Student: The target is a DUF5640 domain-containing protein from Pseudomonadota: MQERLERDAPLPTEMQGHWVDVDDPSTGLVVSGGEVTYSGQGVDYDYKLIGQADGAVTVSLKVNDESKDDTFQRSNITELVITPDGELHAYNVKFASQFARVSR

The starting binder is a nanobody: QLQLVESGGGLVQAGGSLRLSCTASGFAFGMGWFRQGPGKEREFVASISYSGVSTYYADSVKGRFTISRDNAKNTLYLQMNSLKSEDTAVYYCAASKYAYVTEEEDYAYWGKGTRVTVSS

Predicted structure:
Amino acid sequence: MQERLERDAPLPTEMQGHWVDVDDPSTGLVVSGGEVTYSGQGVDYDYKLIGQADGAVTVSLKVNDESKDDTFQRSNITELVITPDGELHAYNVKFASQFARVSR
Amino acid sequence: QLQLVESGGGLVQAGGSLRLSCTASGFAFGMGWFRQGPGKEREFVASISYSGVSTYYADSVKGRFTISRDNAKNTLYLQMNSLKSEDTAVYYCAASKYAYVTEEEDYAYWGKGTRVTVSS
Repeated sequence: MQERLERDAPLPTEMQGHWVDVDDPSTGLVVSGGEVTYSGQGVDYDYKLIGQADGAVTVSLKVNDESKDDTFQRSNITELVITPDGELHAYNVKFASQFARVSR
Repeated sequence: QLQLVESGGGLVQAGGSLRLSCTASGFAFGMGWFRQGPGKEREFVASISYSGVSTYYADSVKGRFTISRDNAKNTLYLQMNSLKSEDTAVYYCAASKYAYVTEEEDYAYWGKGTRVTVSS
């Protein structure tokens, strides 16, 4: 169900590129290979879990050190989802936002 | 409006197991379980992210309870094992437009609850 990949492996093709928050265009999300940058801040994660189920594509960003997991989940994007309708959502324990691809 | 309906509550002997279900009428990012015991304030039990990968548990239930979800059915589950009399409560399903938060005030949608009674 979930495939574990190291940080260097790319996120799914559907997530690659430049995105902006649909409610706040000054907030960007950039996915380039295995790197995820939210509002100009890279997410410092160790590995990812990639899944496809029920028409959705999901990525969960994880850290190896369990003692840091709570802080990581509160300070960073921890999950990205392409919904069955093709919308990109990214979120953590504090927020969730929908993102639209930058048209260029 | 998102509607949440819990089921699966009942009477069970200590040491036993129950599985609670909560069906949502539509999309929810974060979902969780809360409970309110006799004479107590409502407290957090567990929460789960949309993918089902990220979970949080209250210390009192860690290792005994497992939260899960089936997004194809818009259904949230709580598997409760090794039940204790202290687990007696009305269990509430809740949904948040934020992911898998632990604070009651961050949940905007609530079910009516399902009663669990653990007899000794």

Where do they meet?

Tutor: On the target's strands and the neighbouring helix and loops. Numbering each chain sequentially, binder Ser49 and Ser51 hydrogen-bond to target Glu79, while binder Tyr56, Tyr100 and Val101 gather around target Val93. The structures and outcomes here are all computed, not measured. Each candidate is made from the best design so far, the template.

Student: Should I expect Tyr98→Leu to boost binding?

Tutor: No, expect a decline. Binder Tyr98 only grazes target Ala96, yet with leucine the nanobody has no reliable modelled position. So faint a contact doesn't explain the loss.

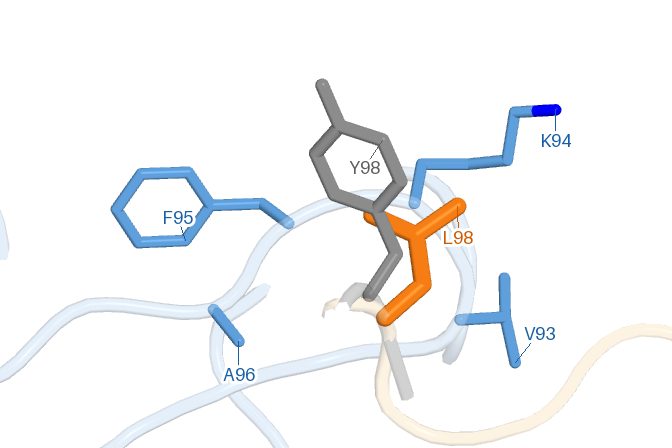
Tyr98→Leu near target Val93 to Ala96, with the old side chain gray, the new one orange and target residues blue. The close-ups each come from a single predicted structure, whose polar contacts are dashed; only those that persist from model to model count as bonds in the text.

Student: Does Phe29→His + Ser51→Glu make the association less stable?

Tutor: Yes, it is predicted to be less stable, and the binding arrangement becomes uncertain. In the template, Phe29 rests on target Tyr91, and Ser51 hydrogen-bonds to target Ser60 and Glu79. A glutamate might repel Glu79, but neither mutation can be blamed separately.

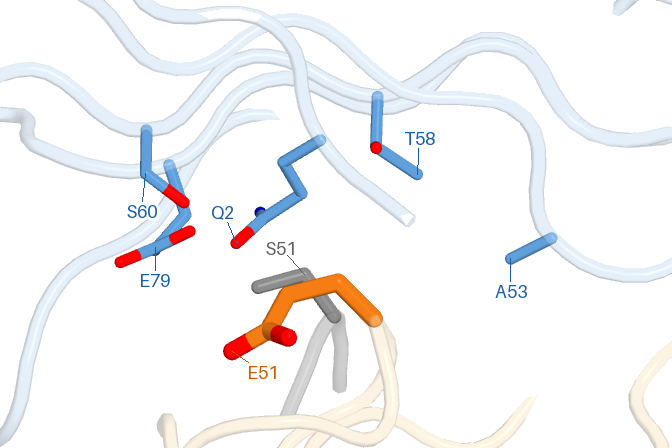
Ser51→Glu with target Thr58, Ser60 and Glu79.

Student: Compared with the template, does Tyr50→Ser improve binding?

Tutor: No, predicted binding declines. Tyr50 lightly brushes target Ala56, Glu79 and Tyr91, and the serine version cannot be placed with confidence. Perhaps the ring's bulk supports this binder loop.

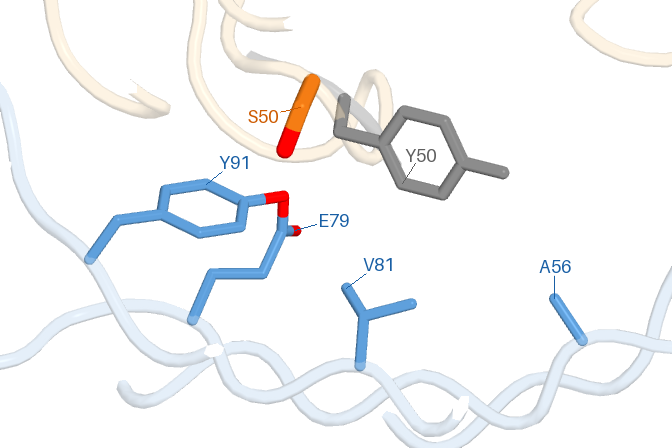
Tyr50→Ser laid onto the template's pose, near target Ala56, Glu79, Val81 and Tyr91.

Student: Should I expect a boost from Tyr50→Met?

Tutor: No, a decline is likely, again without a dependable pose. Methionine is sizeable but flexible, so the two substitutions suggest that tyrosine's flat ring or its hydroxyl matters.

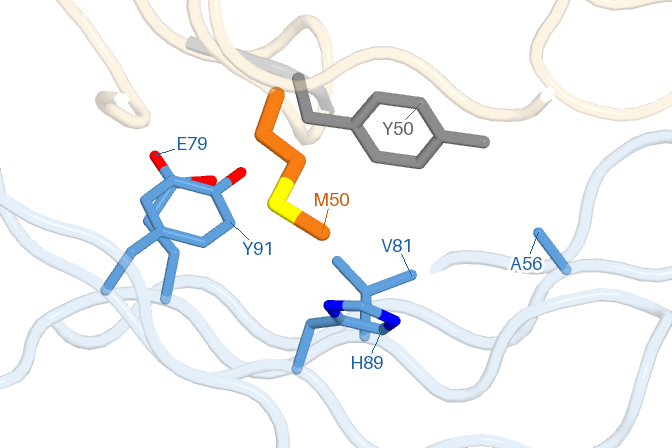
Tyr50→Met near target Ala56, Glu79, Val81 and Tyr91.

Student: Does Ser51→Arg destabilize the complex?

Tutor: Yes, the modelled complex is less stable, with no clear arrangement. Ser51 nestles against target Thr58 while bonding to Ser60 and Glu79. Arginine complements Glu79 in charge, but is probably too long for that space.

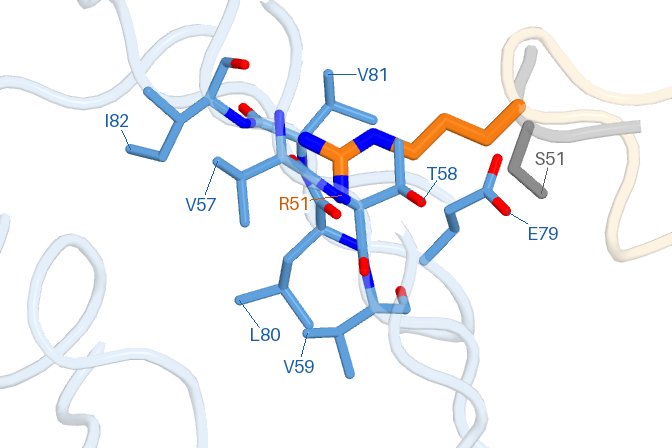
Ser51→Arg laid onto the template's pose, near target Thr58, Glu79 and Val81.

Student: Does the Tyr100→Ile version bind better than the template?

Tutor: No, it is predicted to bind worse. Tyr100 hydrogen-bonds to target Gln73 and Thr78 and lies against Asn92 and Val93. Isoleucine has neither the hydroxyl nor the reach, which may be why no convincing pose emerges.

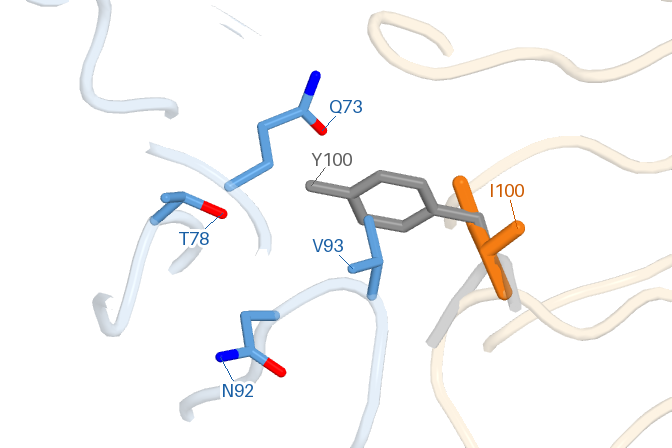
Tyr100→Ile among target Gln73, Thr78, Asn92 and Val93.

Student: Should I expect Ser54→Asn to strengthen binding?

Tutor: Yes, a large boost is likely, and this becomes the template. Serine scarcely reaches target Gln73, whereas the longer asparagine hydrogen-bonds to the backbone of target Thr78, plausibly anchoring the loop. The gain comes even though binder Phe29 leaves target Tyr91 and binder Tyr56 loses its hydrogen bond to target Asp70.

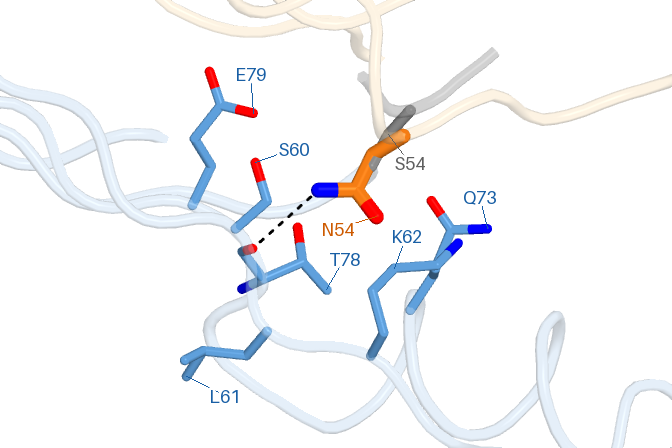
Ser54→Asn beside target Lys62, Gln73, Thr78 and Glu79.

Student: Does Tyr100→Phe make the association less stable?

Tutor: Yes, far less stable in the prediction. Only a hydroxyl is removed, but the bonds to target Gln73 and Thr78 go with it, and the ring's packing shrinks to Val93 alone. Binder Thr55 and Tyr56 also lose their hold on Gln73, suggesting that the hydroxyl helps organize its neighbours.

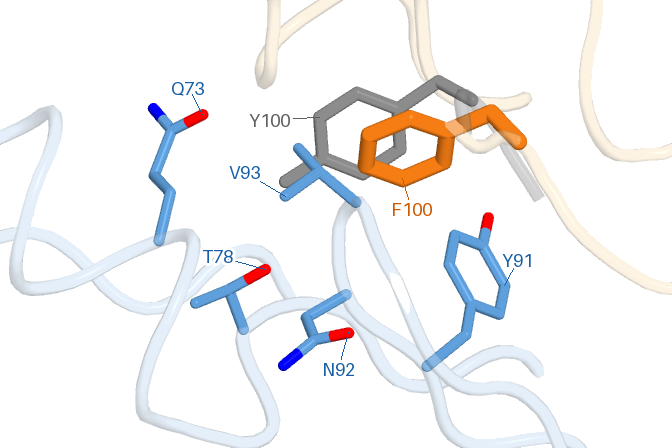
Tyr100→Phe with target Gln73, Thr78 and Tyr91 to Val93.

Student: Against the template, does Val101→Ser improve binding?

Tutor: Yes, predicted binding improves, and the mutation is kept. Valine leans on target Val93 and Lys94, while serine hydrogen-bonds to the Val93 backbone. Even a hydrophobic residue has polar backbone atoms, and a small hydroxyl seems to suit them here.

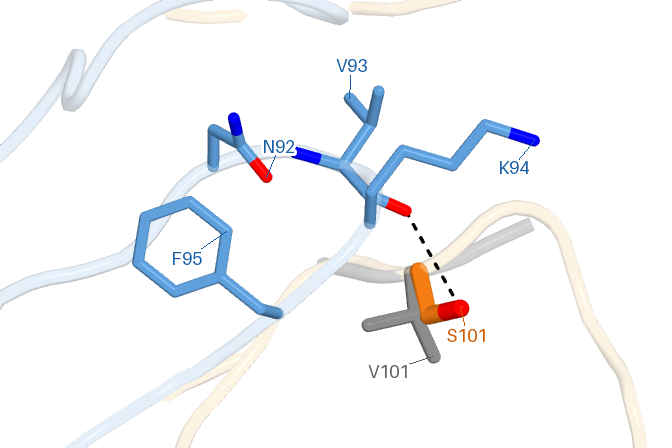
Val101→Ser alongside target Asn92 to Phe95.

Student: Should I expect Tyr100→Thr to boost binding?

Tutor: No, expect a steep decline. Threonine has a hydroxyl, but apparently on too short a side chain: it loses the bonds to target Gln73 and Thr78 and only skims Val93. Binder Asn54 also lets go of the Thr78 backbone, and new contacts elsewhere don't compensate.

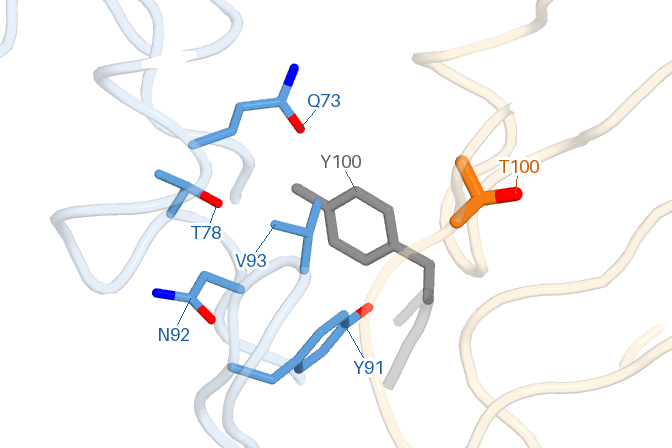
Tyr100→Thr with target Gln73, Thr78 and Tyr91 to Val93.

Student: Does Tyr98→Leu + Tyr100→Ile loosen the association?

Tutor: Yes, predicted stability falls sharply, leaving no trustworthy pose. In this template Tyr98 sits against target His89, and Tyr100 links target Gln73 and Thr78 to the stretch around Val93. Each mutation is unfavorable alone in the starting design, so both probably contribute.

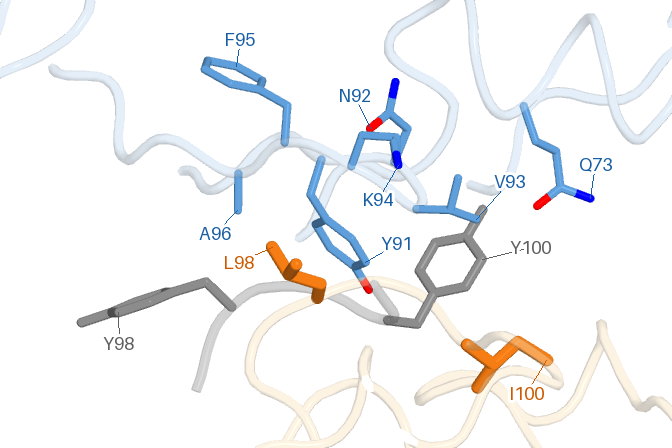
Tyr98→Leu + Tyr100→Ile near target Gln73 and Tyr91 to Ala96.

Student: Does the Asn54→Ser version improve on the template?

Tutor: No, computed binding declines. Serine now packs and hydrogen-bonds with target Glu79, but the bond to the Thr78 backbone disappears, and binder Tyr50 and Ser51 lose their backbone bonds to Glu79. Hydrogen bonds don't appear to be interchangeable here.

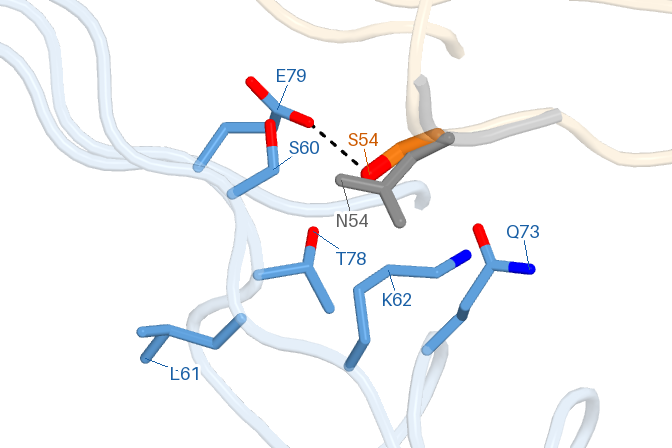
Asn54→Ser beside target Lys62, Gln73, Thr78 and Glu79.

Student: With Ser101 in the binder, should I expect a boost from Tyr100→Phe?

Tutor: No, expect a large decline again. This time the ring stays against target Tyr91, Asn92 and Val93, yet still lacks the bonds to Gln73 and Thr78. That strengthens the case for the hydroxyl, although a salt bridge between binder Lys62 and target Asp70 is also lost.

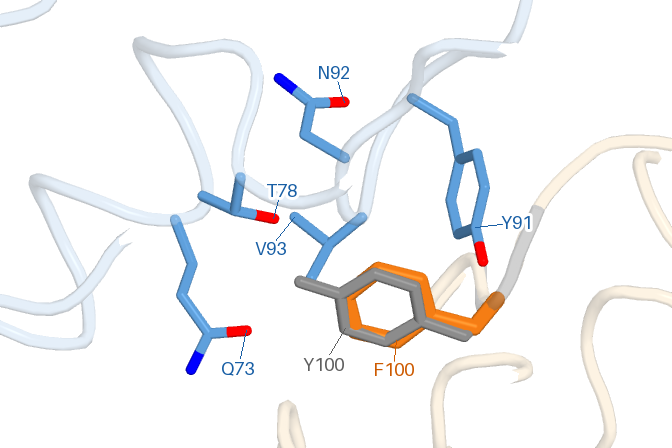
Tyr100→Phe among target Gln73, Thr78, Tyr91, Asn92 and Val93.

Student: Does Tyr98→Phe + Asp106→Tyr make the association less stable?

Tutor: No, it is predicted to become more stable, and both mutations join the template. Where Tyr98 packs only against target His89, Phe98 also reaches Val81, Thr83 and Tyr91. Asp106 hardly meets target Lys94, whereas Tyr106 covers Phe95 and Ala96. Hydrogen bonds also appear from binder Asn54 to target Lys62 and from binder Thr102 to the target's Val93 backbone. The rings plausibly bury more nonpolar surface, but their contributions can't be separated.

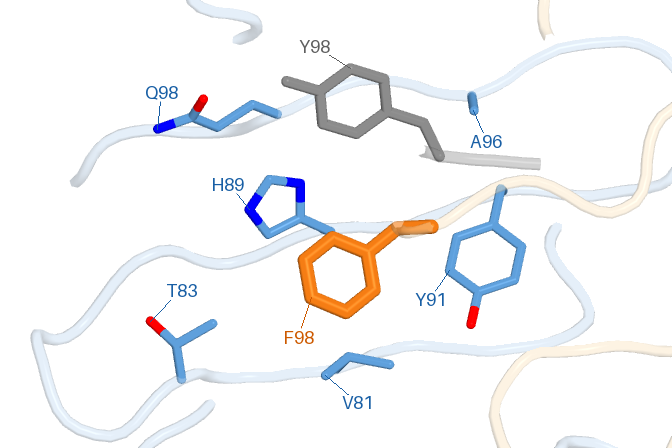
Tyr98→Phe with target Val81, Thr83, His89 and Tyr91.

Student: Compared with that template, does Phe98→Leu improve binding?

Tutor: No, predicted binding drops greatly. Leucine gives up target Val81, Thr83, His89 and Tyr91 for Ala96, which binder Tyr106 no longer covers. Being hydrophobic seems insufficient; this patch probably suits a broad aromatic face.

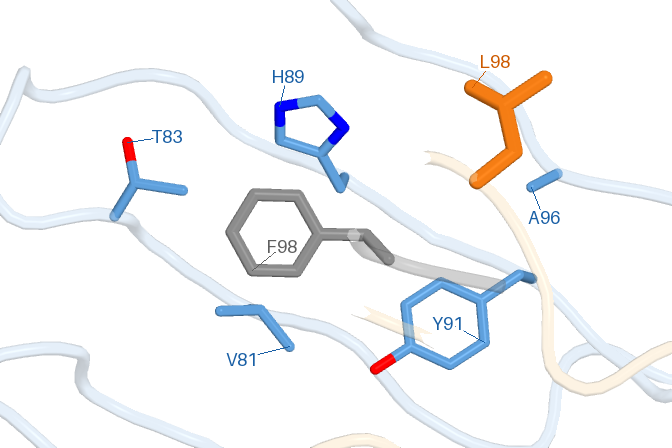
Phe98→Leu with target Val81, Thr83, His89, Tyr91 and Ala96.

Student: Should I expect Tyr56→Val to boost binding?

Tutor: No, expect a major loss. Tyr56 lies across target Asp70, Gln73 and Arg74 in the helix, reaches Val93, and hydrogen-bonds to Arg74. Valine makes only glancing contact with Gln73 and Val93, and is presumably too short to bridge helix and loop.

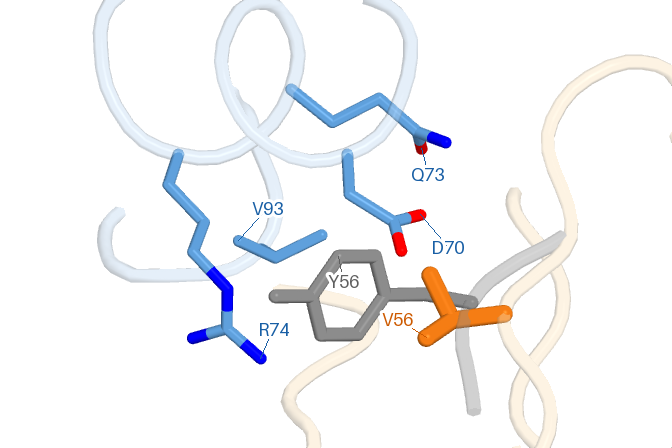
Tyr56→Val among target Asp70, Gln73, Arg74 and Val93.

Student: Does Phe98→Ser + Tyr100→Gln destabilize the complex?

Tutor: Yes, severely, according to the prediction. Ser98 leaves the patch around target His89 and just brushes Ala96. Gln100 keeps contact with target Val93 but, though polar, doesn't reproduce the bonds to Gln73 and Thr78. Both losses likely matter, in unknown proportions.

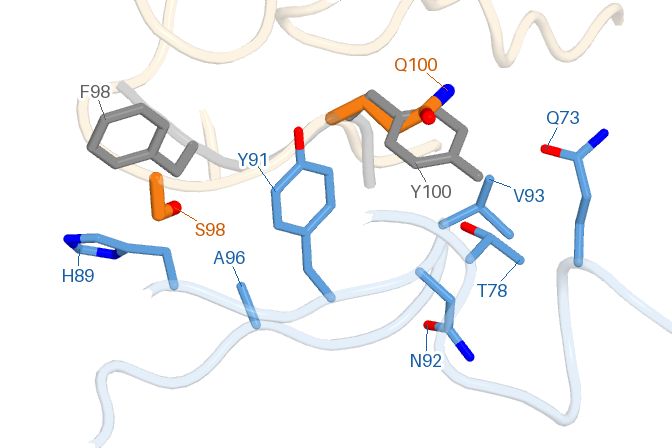
Phe98→Ser + Tyr100→Gln near target Gln73, Thr78, His89, Val93 and Ala96.

Student: Does the Asn54→Phe version bind better than the template?

Tutor: No, it is expected to bind much worse. The ring presses against target Ser60, Lys62, Gln73 and Thr78, but cannot make asparagine's hydrogen bonds to Lys62 and the Thr78 backbone. Covering polar groups without offering them partners is probably costly.

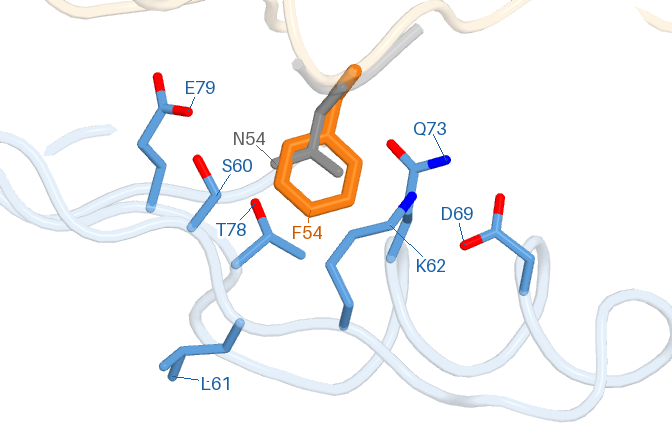
Asn54→Phe among target Ser60, Lys62, Gln73 and Thr78.

Student: Which design comes out best overall?

Tutor: The one carrying Ser54→Asn + Tyr98→Phe + Val101→Ser + Asp106→Tyr: QLQLVESGGGLVQAGGSLRLSCTASGFAFGMGWFRQGPGKEREFVASISYSGVNTYYADSVKGRFTISRDNAKNTLYLQMNSLKSEDTAVYYCAASKFAYSTEEEYYAYWGKGTRVTVSS

Its interface is modelled with confidence, and its predicted binding is far better than the starting design's.

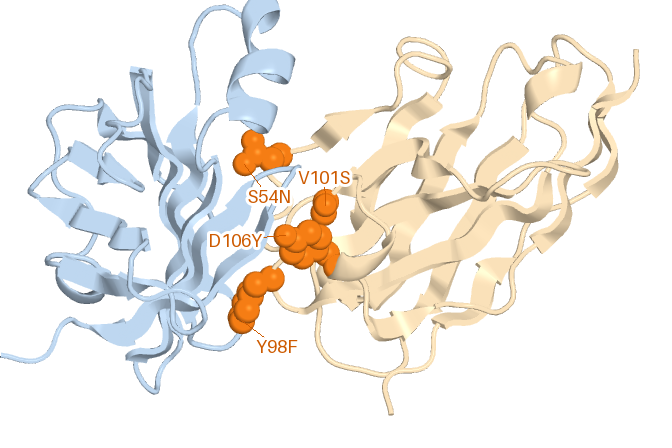
The whole final complex, with the target pale blue, the binder pale orange and side chains that differ from the start as orange spheres.

Student: What does this target want from a binder?

Tutor: The predictions favor well-placed hydrogen bonds flanked by aromatic rings. Binder position 100 calls for tyrosine, whose ring rests on target Tyr91 to Val93 while its hydroxyl reaches Gln73 and Thr78. Compact polar side chains suit three other binder positions: Ser51 for target Ser60 and Glu79, Asn54 for target Lys62 and the Thr78 backbone, and Ser101 for the target's Val93 backbone.

Around these, they favor binder Tyr50 on the target's strands, Tyr56 against its helix, and Phe98 on the patch around target His89. Binder Tyr106 covers target Phe95 and Ala96, though its benefit is seen only together with Phe98.

They disfavor long, charged residues at 51, a nonpolar ring at 54, nonaromatic replacements at 50, 56 and 98, and giving up either the ring or the hydroxyl at 100.